An antibody Fv against a bacterial (2Fe-2S)-binding protein

The target was a (2Fe-2S)-binding protein from Actinomycetota, or possibly one domain of it. The site combined strands and neighboring loops, with many charged side chains among a few aromatic and small residues.

Target sequence: MAASKVATLGELTDAVPHRVEVDGVPVCLVRFGDEVKAIHDTCSHQEWSLTDGGTVYGNEVECSLHGSAFDLDDGRPSSLPATRPIPTFAVEIDGDAVLLDVHAPTNDAPFPDH

Starting Fv: VH: QVQLQETGGGLVQPGGSMKISCVTSGFKLYVADMSWVRQSPGKGLEWVAEIQMKADGYTTYYAPSVKGRFTVSRDDSQNMVYLQMNNLRAEDTGIYYCAQPRHLYGNLAYWGQGTTVTVSS VL: DIVLTQTPLTLPVSPGQRATISCRASQSLLDDGDNYLNWYQQKPGQPPKLLVHAASTLYSGVPARFSGSGSGTDFTLTIHPVEPEDFATYYCQQSLEWPLTFGGGTKLEIK

A model of the two together, with the target as the first chain:
Amino acid sequence: MAASKVATLGELTDAVPHRVEVDGVPVCLVRFGDEVKAIHDTCSHQEWSLTDGGTVYGNEVECSLHGSAFDLDDGRPSSLPATRPIPTFAVEIDGDAVLLDVHAPTNDAPFPDH
Amino acid sequence: QVQLQETGGGLVQPGGSMKISCVTSGFKLYVADMSWVRQSPGKGLEWVAEIQMKADGYTTYYAPSVKGRFTVSRDDSQNMVYLQMNNLRAEDTGIYYCAQPRHLYGNLAYWGQGTTVTVSS
Amino acid sequence: DIVLTQTPLTLPVSPGQRATISCRASQSLLDDGDNYLNWYQQKPGQPPKLLVHAASTLYSGVPARFSGSGSGTDFTLTIHPVEPEDFATYYCQQSLEWPLTFGGGTKLEIK
């Protein structure tokens, strides 16, 4: 429906994946200075949490389980074993507030069943 | 979209010096390692140097063929990677690519188009 | 330094056939269950393009007709069926230890 505040910039350590849960949807946030990018927190390979030990590198988050990496702009994996993209979300910054709407993903990737 | 573009190549005499650059975009340079790889008809592909990301202390590595003569550096605020080449030899002639290694496994997923360095004898 | 030896140097094949390219390392590339061997394709006037990493894992967007196999010191890149766009030079590369090194290349040519 509309974007809601999901975090503050101060909560986010630069270039470290940060998990928030919005209306039951786990979201991976990554801060780069004054920007924030957002993808679904669930790796499409085996539904592992990207924020659970995941690593930011370049423009991707690497899953700690099997090393699949997902692009922060379009959610597409860069290598096997993951073959399916994950949902991406537009992020709005208003002062220190990080805003997004989990009901308005920016790609067509399916949400995980859970 | 990751893009890498090398500049600064050209003709140089043996014993001379040259600095080449790589302009990066589509990712935050400070969270990525960067490599230089060269290619010549006689030697094929040869890894030259790597500079690691900020979190790894900007550590540098060099191929034995260039160690002591080449220096890799970066300016993350300008999205630039550099290769300073000193005491150039004919065998340093080739196409120089900048490339972004993958964090895991060290494979080179992204490459620039290359810039040609010619060391005339 | 780890030396990678590719065979053959030139491989003539017809479209639709199987191409098999070998890479042999001077020491094992297996470390803690992973093989640090990568494969690249290069066409004239272009930079190399990653095909396979970790010996057998296809990079995103690479057609399934490409496959990598092998472990330790002996590795193979297989293309089946060969398509017209596959005529190019193929390189193996080790990423286990410094300095990183490449094989000498295998040119896949139309028969």

Binder residues are marked HC (heavy chain) or LC (light chain) and numbered sequentially along each chain; unmarked residues are the target's. All structures and binding changes came from a model's prediction of each interface, and none was measured. Each candidate was built from and compared with the reference, the best design so far.

The first candidate had threonine in place of LC Ser60, and predicted affinity was essentially unchanged. This CDR-L2 serine had hydrogen-bonded to the backbones of Pro77 and Ser78 and rested against Ser78. Threonine, which also has a hydroxyl, kept only the Pro77 bond, and HC Gln100 lost contact with Tyr57. These losses apparently mattered little, but with no gain the serine stayed.

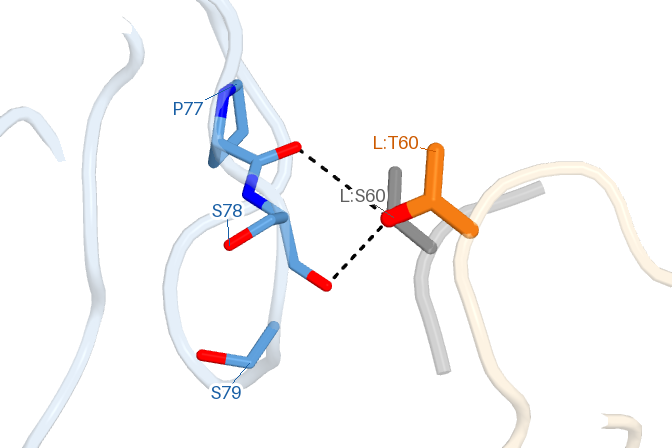
Threonine in place of LC Ser60 near Pro77, Ser78 and Ser79, with the old side chain gray, the new one orange and target residues blue. Only one of the repeated predictions is pictured each time, with dashes for its possible hydrogen bonds; a bond that most other predictions lack is treated as absent in the text.

Proline in place of HC Ala32 was computed to be strongly unfavorable. The alanine, in CDR-H1, had sat against Tyr57, whereas the mutant could not be placed reliably on the target. Proline restricts the backbone and lacks an amide hydrogen, so it may have distorted a loop whose adjacent residues bonded to Tyr57 and Gly58.

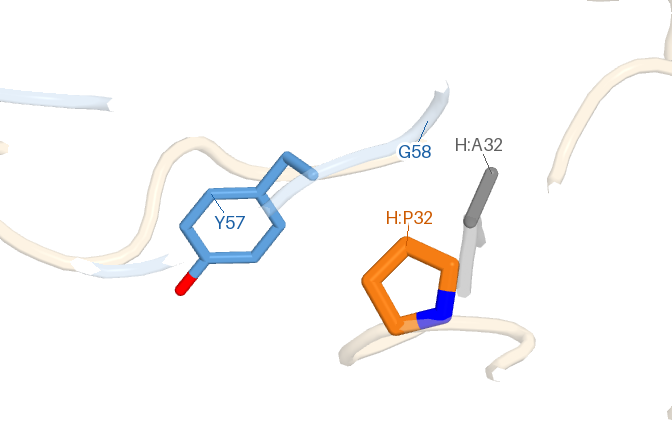
Proline in place of HC Ala32, with Tyr57 and Gly58.

Isoleucine in place of HC Leu104 had a neutral predicted effect. The CDR-H3 leucine had only grazed Glu62 and Gly67, and its isomer settled more closely against both. That extra contact brought no evident benefit, and leucine was retained.

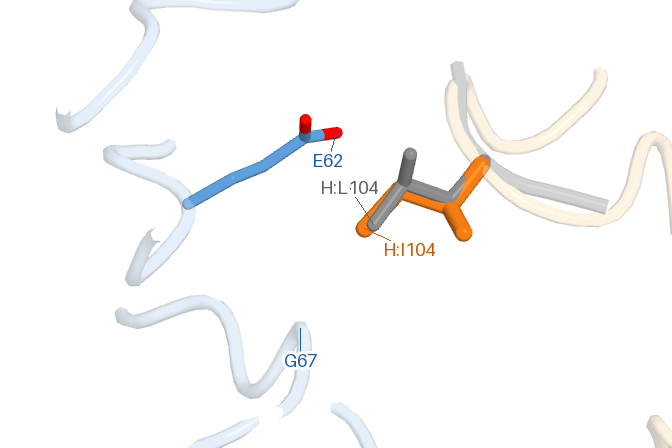
Isoleucine in place of HC Leu104, with Glu62 and Gly67.

The next candidate combined lysine in place of HC Asp33 with arginine in place of LC Ser60, and predicted affinity rose. Like the aspartate, HC Lys33 lay against Tyr57 and made a backbone hydrogen bond to it. LC Arg60 kept the Ser78 contacts, gave up the Pro77 bond and came near the like-charged Arg76. These contacts did not explain the gain. Added positive charge may have suited a site rich in acidic residues, though neither mutation could be credited individually. Both entered the reference.

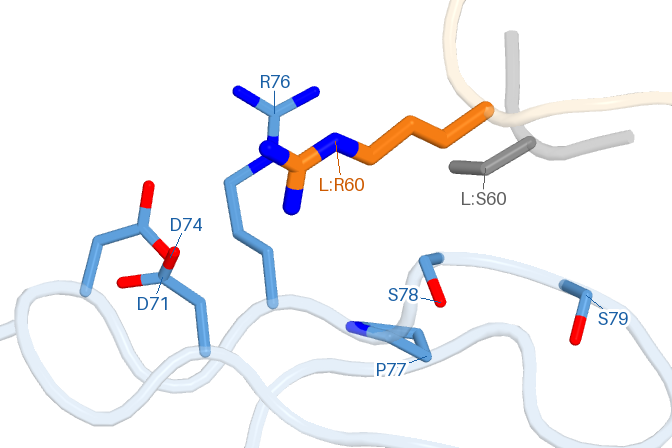
Arginine in place of LC Ser60, with Asp71, Asp74, Arg76, Pro77 and Ser78.

With glutamine in place of HC Tyr30 and lysine in place of LC Tyr59, the predicted effect was sharply negative. HC Tyr30 had packed against and hydrogen-bonded to Asp14, while LC Tyr59 had leaned on Ser78. The mutant had no dependable modelled arrangement. Replacing broad rings with flexible chains may have removed support in both places, but the blame could not be divided. Both tyrosines stayed.

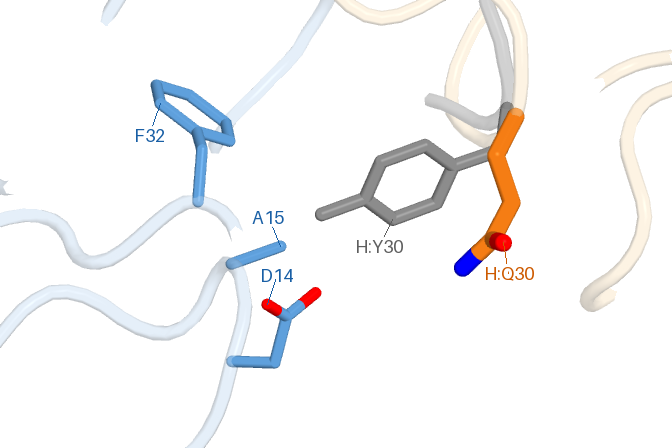
Glutamine in place of HC Tyr30, laid onto the earlier design's pose, with Asp14, Ala15 and Phe32.

Tyrosine in place of HC Lys28 was predicted to improve binding. The CDR-H1 lysine had touched Phe32 and formed a salt bridge with Glu35. Tyrosine packed against both Phe32 and Lys37, hydrogen-bonded to Glu35 and added a backbone-to-backbone bond with Gly58. HC Tyr30 now reached Phe32 as well. A ring with a polar tip could plausibly cover more surface while still engaging the carboxylate. This candidate became the reference.

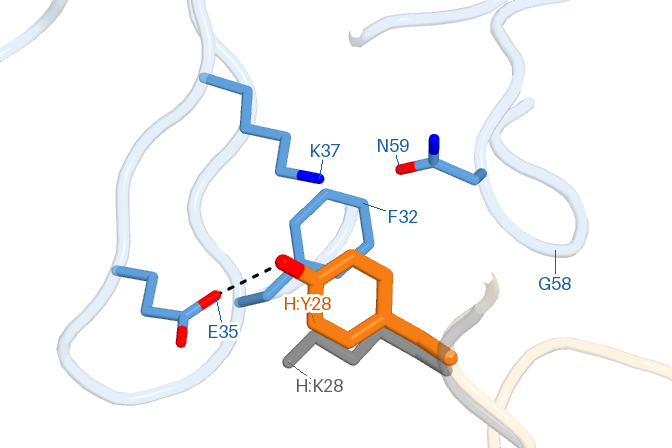
Tyrosine in place of HC Lys28, with Phe32, Glu35, Lys37 and Gly58.

Predicted affinity fell with glutamate in place of HC Phe27 together with arginine in place of HC His103. The glutamate touched Gly58, as the phenylalanine had. The arginine kept histidine's packing on Thr55 and Tyr57 and turned its hydrogen bond with Glu62 into a salt bridge, while HC Leu104 lost the contact it had by then made with Glu62. This candidate alone could not show which mutation was responsible, and the pair was set aside.

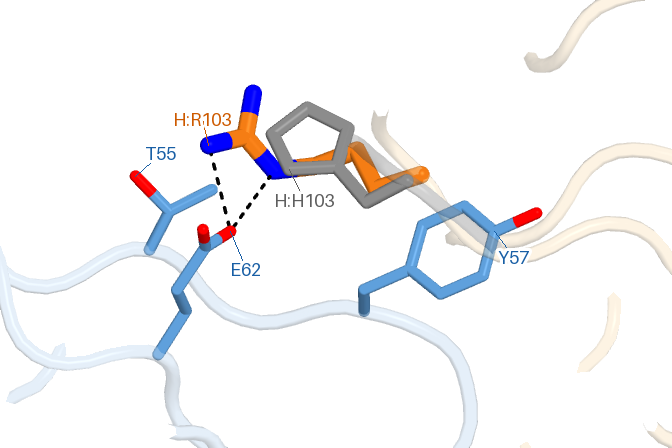
Arginine in place of HC His103, with Thr55, Tyr57 and Glu62.

Threonine in place of HC Leu104 left predicted binding about level. A hydrogen bond to Glu62 replaced leucine's packing against that residue. Since isoleucine had also been neutral, the position seemed tolerant of both polar and nonpolar side chains. The reference stood.

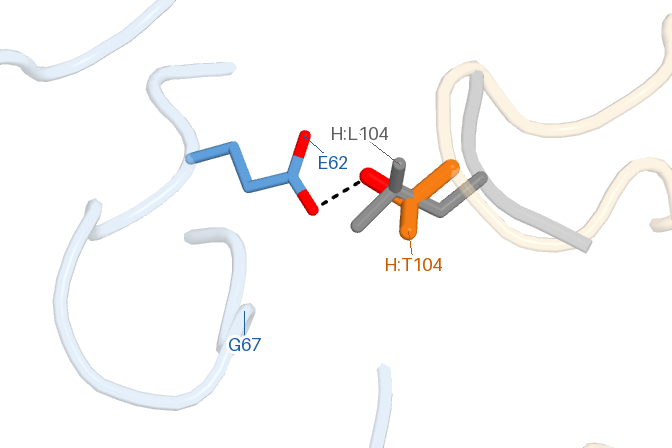
Threonine in place of HC Leu104, with Glu62 and Gly67.

For threonine in place of LC Leu58, the computed effect was negligible. The CDR-L2 leucine had made no consistent contact, and threonine merely brushed Ser79 and Leu80. LC Arg60 gained a salt bridge with Asp74, a reminder that a new ion pair need not improve the whole interface. The mutation was not kept.

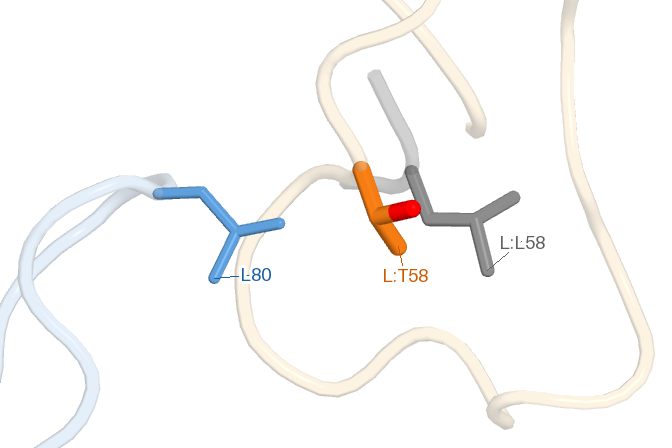
Threonine in place of LC Leu58, with Leu80.

Arginine in place of HC His103, this time alone, was computed to be favorable. Again it lay against Thr55 and Tyr57 and formed a salt bridge with Glu62, displacing HC Leu104's contact there. Its long, reliably charged side chain probably suited the carboxylate better than histidine did. It joined the reference, and the comparison pointed to HC Glu27 as the liability in the earlier pair.

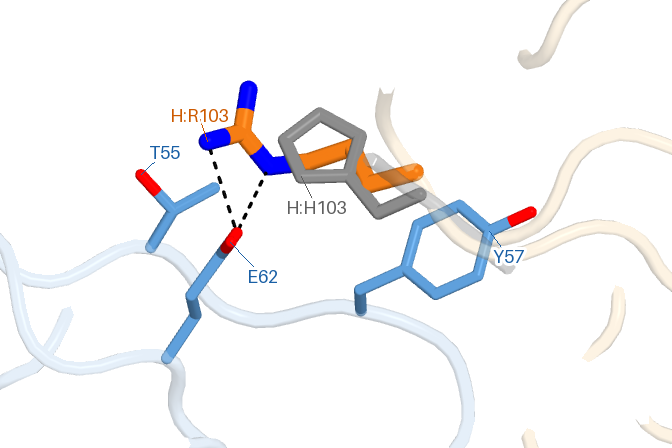
Arginine in place of HC His103, with Thr55, Tyr57 and Glu62.

Tryptophan in place of HC Ala32 was predicted to impair binding severely. Alanine's small methyl group had fitted against Tyr57, but with the bulky indole the model found no convincing complex. Taken with the proline result, this suggested a stretch of loop with little room for bulk or altered backbone geometry. Alanine remained.

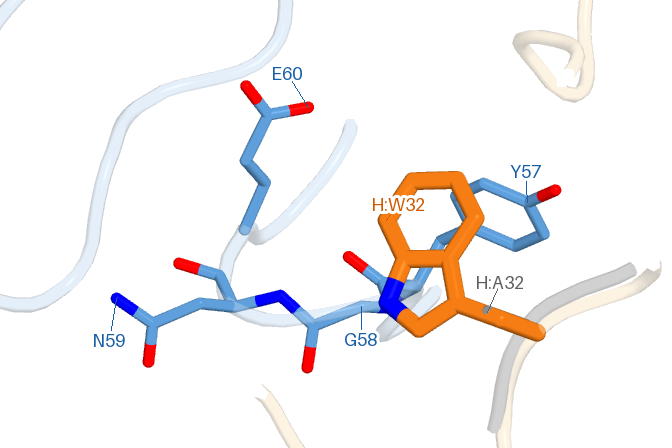
Tryptophan in place of HC Ala32, laid onto the earlier design's pose, with Tyr57, Gly58, Asn59 and Glu60.

With histidine in place of HC Val31, predicted affinity fell steeply. Both residues made a backbone-to-backbone hydrogen bond with Gly58, but valine also nestled against that glycine, whereas histidine touched Ala15 instead. A compact, branched hydrophobic group probably fitted this close approach better than a polar ring, and valine was kept.

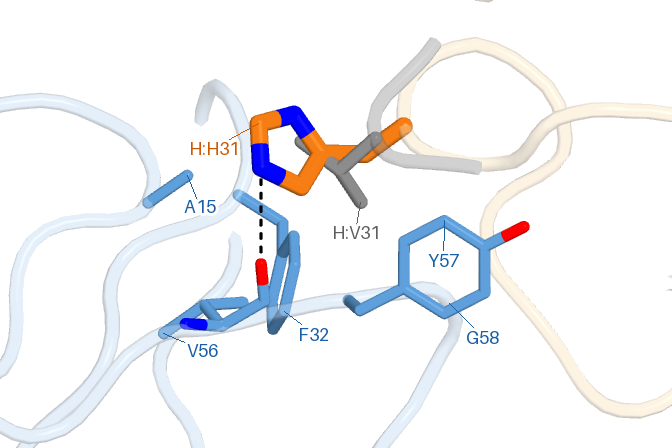
Histidine in place of HC Val31, with Ala15, Phe32, Tyr57 and Gly58.

Arginine in place of HC Lys33, paired with lysine in place of HC Arg103, had a negative predicted effect. HC Arg33 reproduced the lysine's contacts with Tyr57. HC Lys103 still touched Tyr57 but lost both the Thr55 packing and the Glu62 salt bridge. Arginine's reach and broad guanidinium group may therefore have mattered beyond its charge, although neither mutation was tested alone. Both were dropped.

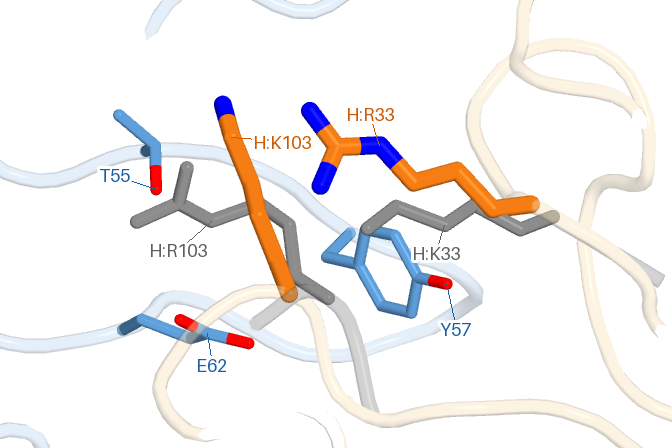
Lysine in place of HC Arg103 and arginine in place of HC Lys33, with Thr55, Tyr57 and Glu62.

Leucine in place of HC Phe27 was computed to be unfavorable. It preserved the contact with Gly58, but the neighboring HC Tyr28 no longer packed against Lys37. The phenyl ring may have helped hold CDR-H1 in shape, which would also fit the result with glutamate. Phenylalanine stayed.

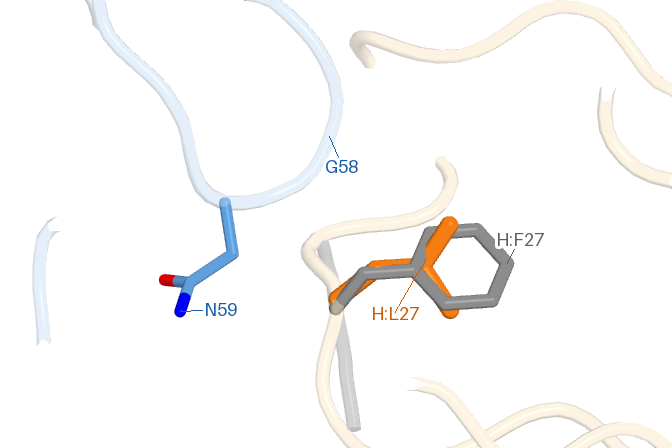
Leucine in place of HC Phe27, with Gly58 and Asn59.

Predicted affinity dropped greatly with leucine in place of HC Tyr28. Leucine kept the Phe32 contact and the Gly58 backbone bond and reached Ala15, but lost Lys37 and the bond to Glu35. HC Tyr30 lost its Asp14 bond and Phe32 contact, and HC Val31 its packing on Gly58. New contacts from HC Gln1, HC Val2 and HC Gly26 did not compensate. Lysine and tyrosine had both engaged Glu35, so a polar tip may have helped seat the loop. The reference was unchanged.

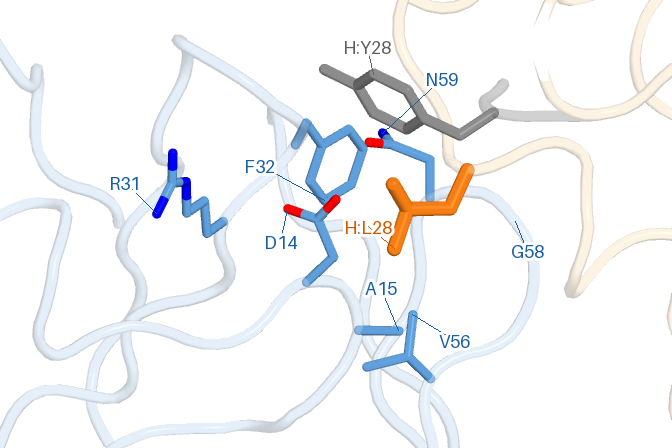
Leucine in place of HC Tyr28, with Asp14, Ala15, Phe32 and Gly58.

Valine in place of HC Phe27 was predicted to impair binding markedly. It still touched Gly58, so the contacts did not explain the loss. The trend from phenylalanine through leucine to valine suggested that side-chain size mattered, perhaps for supporting the loop. This mutation was rejected.

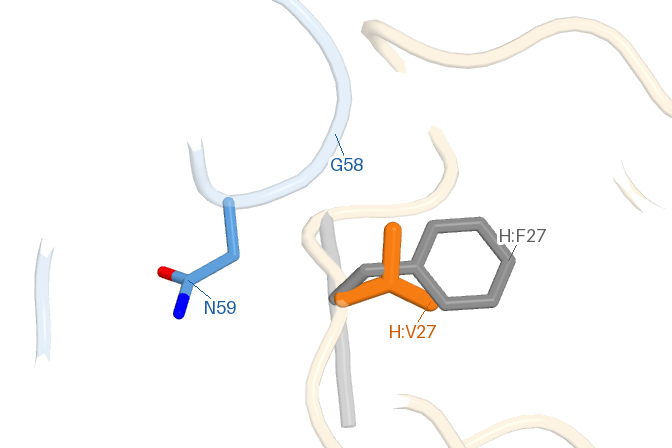
Valine in place of HC Phe27, with Gly58 and Asn59.

The best design carried HC Tyr28, HC Lys33, HC Arg103 and LC Arg60. Its predicted binding was far better than that of the starting Fv, and its interface was modelled with confidence.

Final Fv: VH: QVQLQETGGGLVQPGGSMKISCVTSGFYLYVAKMSWVRQSPGKGLEWVAEIQMKADGYTTYYAPSVKGRFTVSRDDSQNMVYLQMNNLRAEDTGIYYCAQPRRLYGNLAYWGQGTTVTVSS VL: DIVLTQTPLTLPVSPGQRATISCRASQSLLDDGDNYLNWYQQKPGQPPKLLVHAASTLYRGVPARFSGSGSGTDFTLTIHPVEPEDFATYYCQQSLEWPLTFGGGTKLEIK

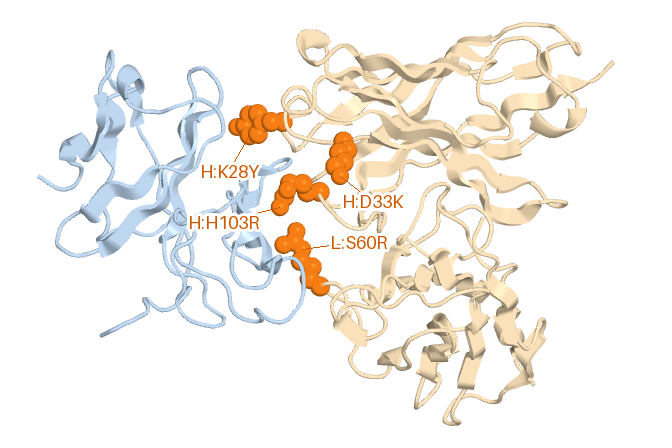
The whole final complex, with the target pale blue, the binder pale orange and side chains that differ from the start as orange spheres.

For this target, the predictions favored a CDR-H1 fitted closely around Tyr57 and Gly58: a large aromatic at HC 27, compact valine at HC 31 and small alanine at HC 32. At HC 28 they favored tyrosine, whose ring and hydroxyl could serve Phe32, Lys37 and Glu35. In CDR-H3, arginine was preferred at HC 103, against Tyr57 and Glu62, while the unvaried HC Arg102 paired with Glu60. HC Lys33 and LC Arg60 were supported only as a pair, as was keeping HC Tyr30 and LC Tyr59. HC 104 and LC 58 tolerated the mutations tried without gain. The predictions argued against smaller or acidic residues at HC 27, leucine at HC 28, histidine at HC 31, and proline or great bulk at HC 32.